Biochemist: The target is a DinB-like domain-containing protein from Gemmatimonadota: MKTLLEPADLESALERIARIRPDTPRRWGRMTPHGMVCHLTDAFLGCLGDRPIPDHSTLLGRTAMRFVAATVPMPWPRGVATVAEADQEKSGTQPGDFAEDVQKLREVTEAFVSRLDPETMRHPIFGRMSRAQWGRWGYRHIDHHARQFGL

The starting minibinder is: EPPLVNFTKEQLRAMRKFYKTQQKHLASFRRKAKSKKLSKEKRAFYRNQARIAAGILRRMKRYLQ

A model of the two together, with the target as the first chain:
């Protein structure tokens, strides 16, 4: 499985998402290209604790959903709702300058990898994860949204 | 529809073991969704959890045989 913990996979994921344009057509959902950039940034900052997101985890989140998200290469379902704090139609970070927001996503994703600490980090839906699960989830989260926009 | 994905034998083994455990969680969610001891809101919550869990299990079963 691919992982952000492998430098080649990290760079490949960042190169894919960097192709995003303000007018890139989406394949599913309601998210705009700029909204997707902000969503990914919010998610990584939330996991780092820099932008606190309340614990939304449930037994289902910490078991079946985490297993699919971060343990086996089973495809992620399309159109799954996100938490309000990372939803740009709710309380997620609002778009600013597109180029600056794309650059921030790269920096935050790199910080997610360099500051990754399973002892302190908690996913708002999946709860605690191993270092390997965090790396797989991070890659798969970027890959999911890259596919959403045909990247 | 599930995409074509190549799972290792170890991944399939983990998925089969996980499938059995999640069937127990699904049964629990369904019981709680009908429990008169829980509020209307909590019953709705577990009804939704059961729906999601059942969907995950159906998708997983397609890969398991």
């Amino acid at each position: 499985m691919k992982t952000l913990l492998e430098p080649a996979d990290l760079e490949s994921a960042l190169e894919r998402i960097a192709r995003i344009r303000p007018d890139t057509p989406r394949r599913w959902g309601r998210m705009t290209p700029h909204g997707m950039v902000c969503h990914l940034t919010d998610a990584f900052l939330g996991c780092l604790g820099d932008r606190p997101i309340p614990d939304h985890s449930t037994l289902l989140g910490r078991t079946a959903m985490r297993f699919v998200a971060a343990t086996v290469p089973m495809p992620w379902p399309r159109g799954v709702a996100t938490v309000a704090e990372a939803d740009q139609e709710k309380s997620g970070t609002q778009p600013g300058d597109f180029a600056e927001d794309v650059q921030k996503l790269r920096e935050v994703t790199e910080a997610f990898v360099s500051r990754l600490d399973p002892e302190t980090m908690r996913h708002p839906i999946f709860g605690r994860m191993s270092r390997a699960q965090w790396g797989r989830w991070g890659y798969r989260h970027i890959d999911h949204h890259a596919r959403q926009f045909g990247l | 529809e599930p995409p074509l994905v190549n799972f290792t034998k170890e991944q399939l083994r983990a998925m089969r073991k996980f499938y059995k455990t999640q069937q127990k969680h699904l049964a629990s969610f369904r019981r709680k969704a009908k429990s008169k001891k829980l509020s209307k809101e909590k019953r709705a919550f577990y009804r939704n959890q059961a729906r999601i869990a059942a969907g995950i299990l159906r998708r997983m079963k397609r890969y398991l045989q």

All structures and binding effects here are computed rather than measured, so they may be mistaken.

What do the binder mutations F7H and F18W do together?

Structural biologist: F7, in a loop, lies against target P73 and M74, while F18, in helix 1, meets target T63, A64 and F67. The pair is predicted to be deleterious. H7 keeps only P73, and W18 trades T63 for V68. Neighboring contacts rearrange too, perhaps to accommodate the larger ring.

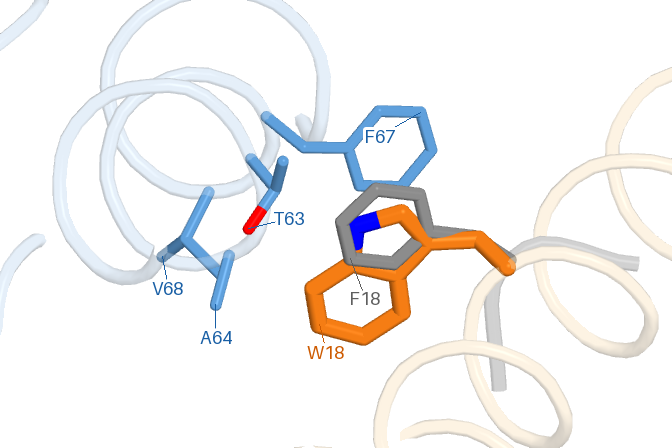
F18W with target T63, A64, F67 and V68; the old side chain is gray, the new one orange and the target's residues blue. These views use one predicted model apiece and draw its polar contacts as dashes; the text goes by what most predictions agree on, which may be fewer bonds.

Biochemist: What about V5R with A53F?

Structural biologist: V5 rests on target P73 and P75, and A53, in helix 2, grazes target L60. The modelled interaction gets weaker, with no reliable pose. A charge beside the prolines or a rigid ring beside the leucine could be responsible.

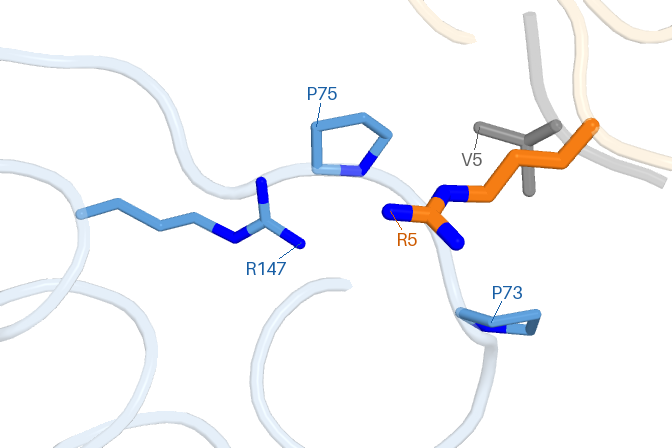
V5R with target P73, P75 and R147.

Biochemist: And F18M with I56V?

Structural biologist: F18 covers target T63, A64 and F67; I56 touches target A64 and M65. This is a large predicted loss. The binder's placement becomes uncertain, so neither mutation can be singled out.

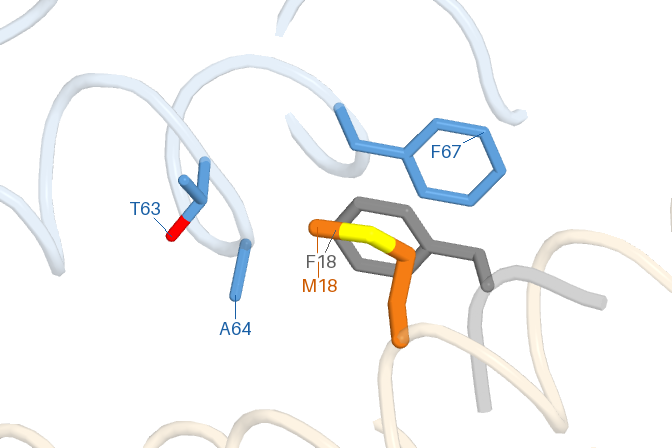
F18M with target T63, A64 and F67.

Biochemist: How does F7Y fare with I52M?

Structural biologist: F7 contacts target P73 and M74, and I52 sits against target L60. Though conservative, the mutations are predicted to be deleterious. There is no dependable structure to show why.

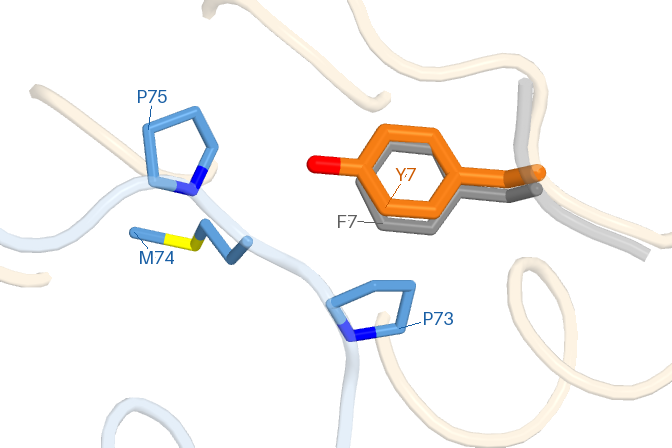
F7Y with target P73, M74 and P75.

Biochemist: What happens with F29Y alone?

Structural biologist: F29, in helix 1, leans on target L59 and L60. The predicted gain is large, and this becomes the parent sequence. Y29 gives up L59 but still meets L60 and hydrogen-bonds to its backbone. The hydroxyl plausibly adds a polar anchor while the ring preserves nonpolar contact.

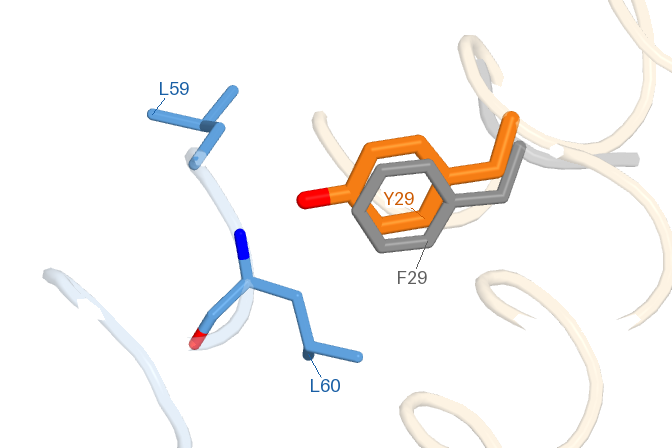
F29Y with target L59 and L60.

Biochemist: And R59Q on that parent?

Structural biologist: Binder R59, in helix 2, lies along target M74 and P77 and hydrogen-bonds to the backbone of P75. The result is a predicted loss. Q59 retains only M74, suggesting that the shorter side chain reaches this loop less well in this setting.

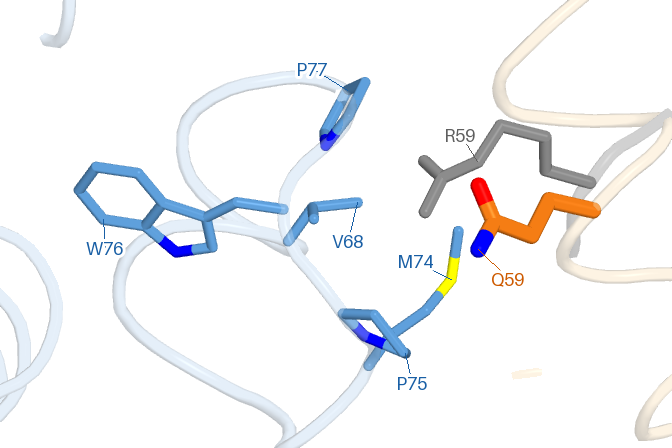
R59Q with target V68, M74, P75, W76 and P77.

Biochemist: What about F45M with M60F?

Structural biologist: Both are in helix 2, where F45 touches target T58 and binder M60 meets target F67 and M74. The modelled interaction gets much weaker, and no trustworthy pose emerges. Swapping rings and flexible chains may spoil the fit even when both are hydrophobic.

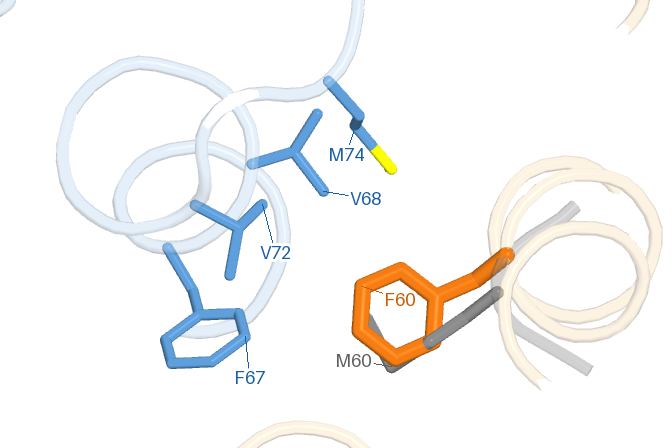
M60F with target F67, V68, V72 and M74.

Biochemist: Suppose F18V accompanies R59Q?

Structural biologist: F18 spans target T63, A64 and F67, while R59 engages the target loop at M74, P75 and P77. The pair is predicted to be beneficial, and both enter the parent sequence. V18 touches only F67, and Q59 keeps M74 and the P75 hydrogen bond. Binder A14 now reaches target F67, and binder Q11 reaches target V72. Since R59Q alone is unfavorable, the gain points to V18 or the combination; a compact side chain may let helix 1 settle more snugly.

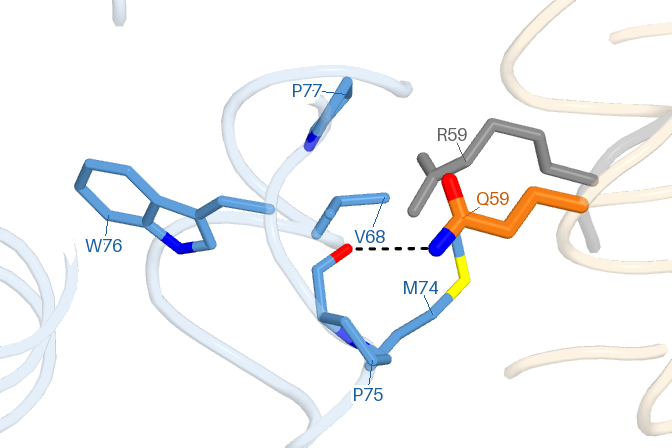
R59Q with target V68, M74, P75, W76 and P77.

Biochemist: What do A14S and F45Y do?

Structural biologist: A14 sits against target F67, and F45 against target T58. A large loss is predicted. Both replacements keep those partners, but binder Y29 loses its packing and hydrogen bond with target L60. Either added hydroxyl might be poorly accommodated, though the contacts leave the size of the loss unexplained.

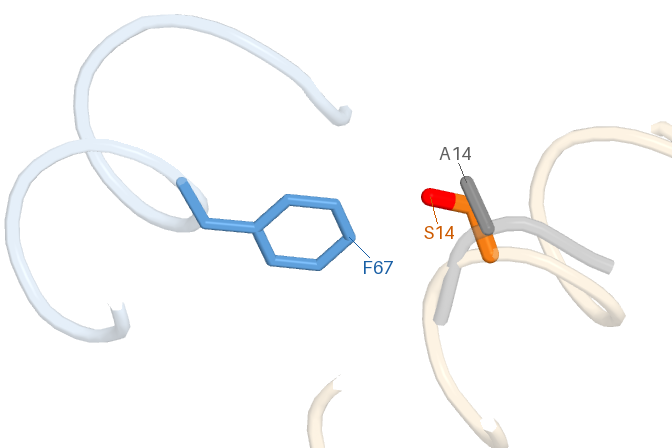
A14S with target F67.

Biochemist: And A53L by itself?

Structural biologist: A53 only brushes target L60. The mutation is predicted to be neutral and is not kept. L53 packs against L60, but binder Y29 loses both its contacts there, so the effects may cancel.

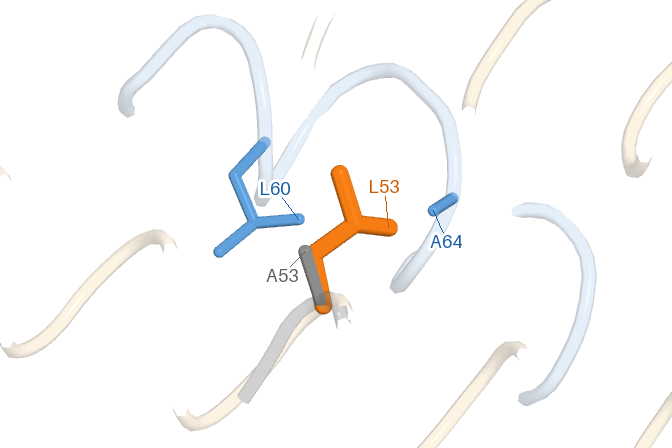
A53L with target L60 and A64.

Biochemist: How about P2G with Q22K?

Structural biologist: P2, in the opening loop, touches target P75. Q22, in helix 1, hydrogen-bonds to target T63 and rests on A64. The variant is predicted to be strongly deleterious and has no reliable pose. Glycine may loosen the loop, and lysine cannot accept a hydrogen bond as glutamine can.

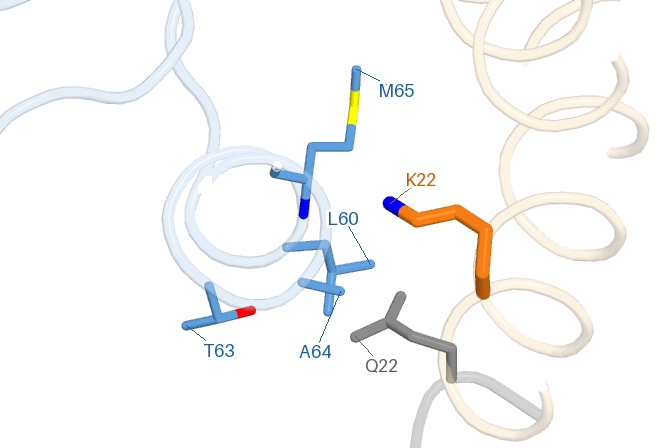
Q22K with target L60, T63, A64 and M65.

Biochemist: What of Q11F with H25S?

Structural biologist: Along helix 1, Q11 meets target V72 and P73, and H25 meets target L59. The modelled interaction weakens sharply, leaving the arrangement uncertain. Phenylalanine might crowd the target loop, or serine might fall short of the leucine.

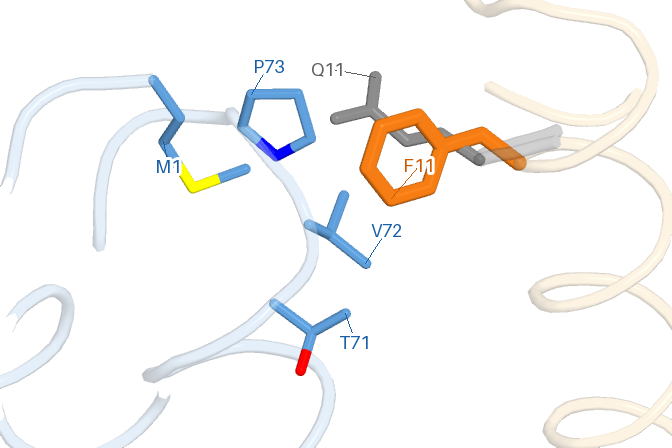
Q11F with target M1, T71, V72 and P73.

Biochemist: And M15K with Q59T?

Structural biologist: M15 lies on target F67 and V72, while Q59 touches target M74 and bonds to the P75 backbone. They give a large predicted loss, without a credible pose. Lysine would bring charge into a hydrophobic patch, and threonine has less reach than glutamine; either could matter.

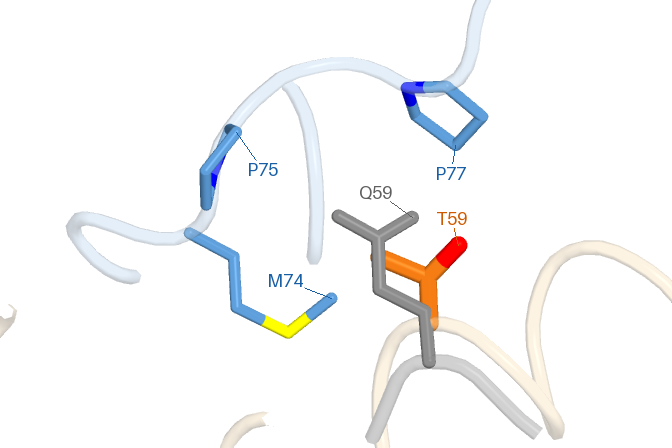
Q59T with target M74, P75 and P77.

Biochemist: What happens when F7V joins A53L?

Structural biologist: F7 contacts target P73 and M74, and A53 skims target L60. The modelled interaction gets stronger, and both are carried forward. V7 keeps only P73, and L53 packs against L60. Binder Y29 and Q59 lose their hydrogen bonds to the target backbone, so the contacts do not readily explain the gain. With A53L neutral alone, V7 or the pairing is the likely source.

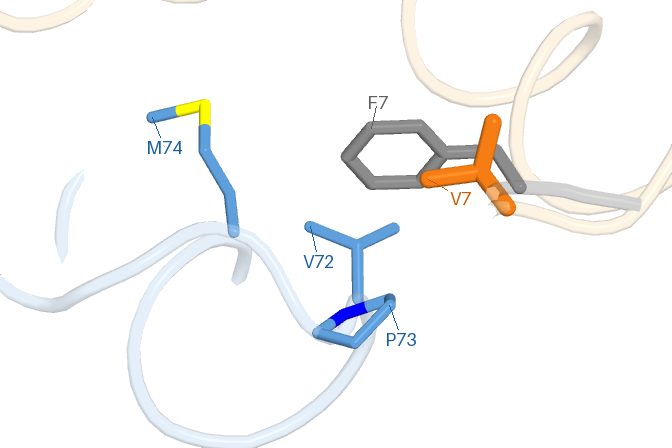
F7V with target V72, P73 and M74.

Biochemist: What about A14E with Q22P?

Structural biologist: A14 touches target F67, and Q22 meets target A64 and hydrogen-bonds to T63. The predicted loss is large. The binder shifts, with E14 still against F67 and P22 against L60 and A64, lacking the T63 bond. Proline may distort helix 1, and glutamate probably suits the aromatic surface poorly.

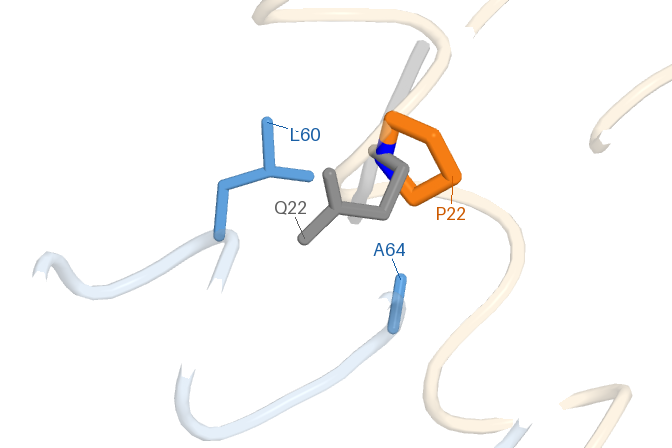
Q22P with target L60 and A64, the old binder laid onto the new pose.

Biochemist: And N6Y?

Structural biologist: N6, in the loop, has only glancing contact with target P73. The mutation is predicted to be neutral, so the parent sequence stays. Y6 is just as peripheral, which probably explains why the ring adds nothing.

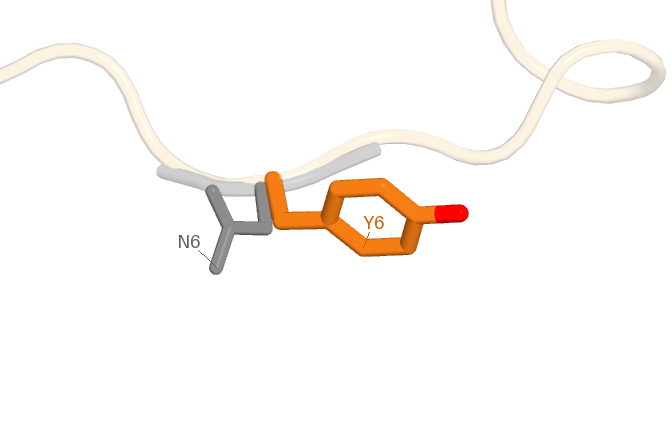
N6Y, with no target residue close enough to be drawn.

Biochemist: Which design comes out best overall?

Structural biologist: The one carrying F7V, F18V, F29Y, A53L and R59Q, with a large predicted gain over the start and a confidently modelled interface: EPPLVNVTKEQLRAMRKVYKTQQKHLASYRRKAKSKKLSKEKRAFYRNQARILAGILRQMKRYLQ

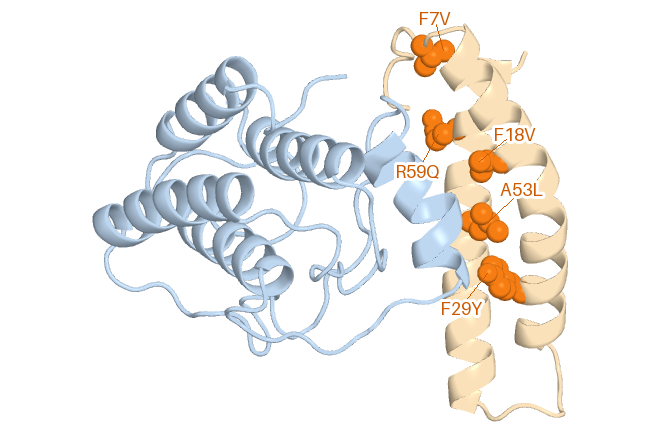
The final complex, with the target pale blue, the binder pale orange and side chains that differ from the start as orange spheres.

Biochemist: So what does this target want from a binder?

Structural biologist: The predictions favor mostly nonpolar cover for its helical stretch from L59 to F67 and the loop from V72 to P75. Binder Y29, I52 and L53 surround target L60. Tyrosine at 29 is the clearest single gain, although its hydrogen bond does not persist. Binder A14, M15, V18 and M60 cover target F67, I56 covers A64 and M65, and Q59, M60 and Y63 meet M74. Binder P2, V5 and V7 rest on the target's prolines. Compact valines are favored at 7 and 18, at least alongside L53 and Q59 respectively. Binder glutamines 22 and 49 supply hydrogen bonds to target T63 and T58, though position 49 is untested.

The predictions argue against new charges at binder positions 5, 14, 15 and 22, proline within helix 1, and larger rings at 7 or 18. Those warnings all come from paired mutations, so the blame at any one position remains uncertain.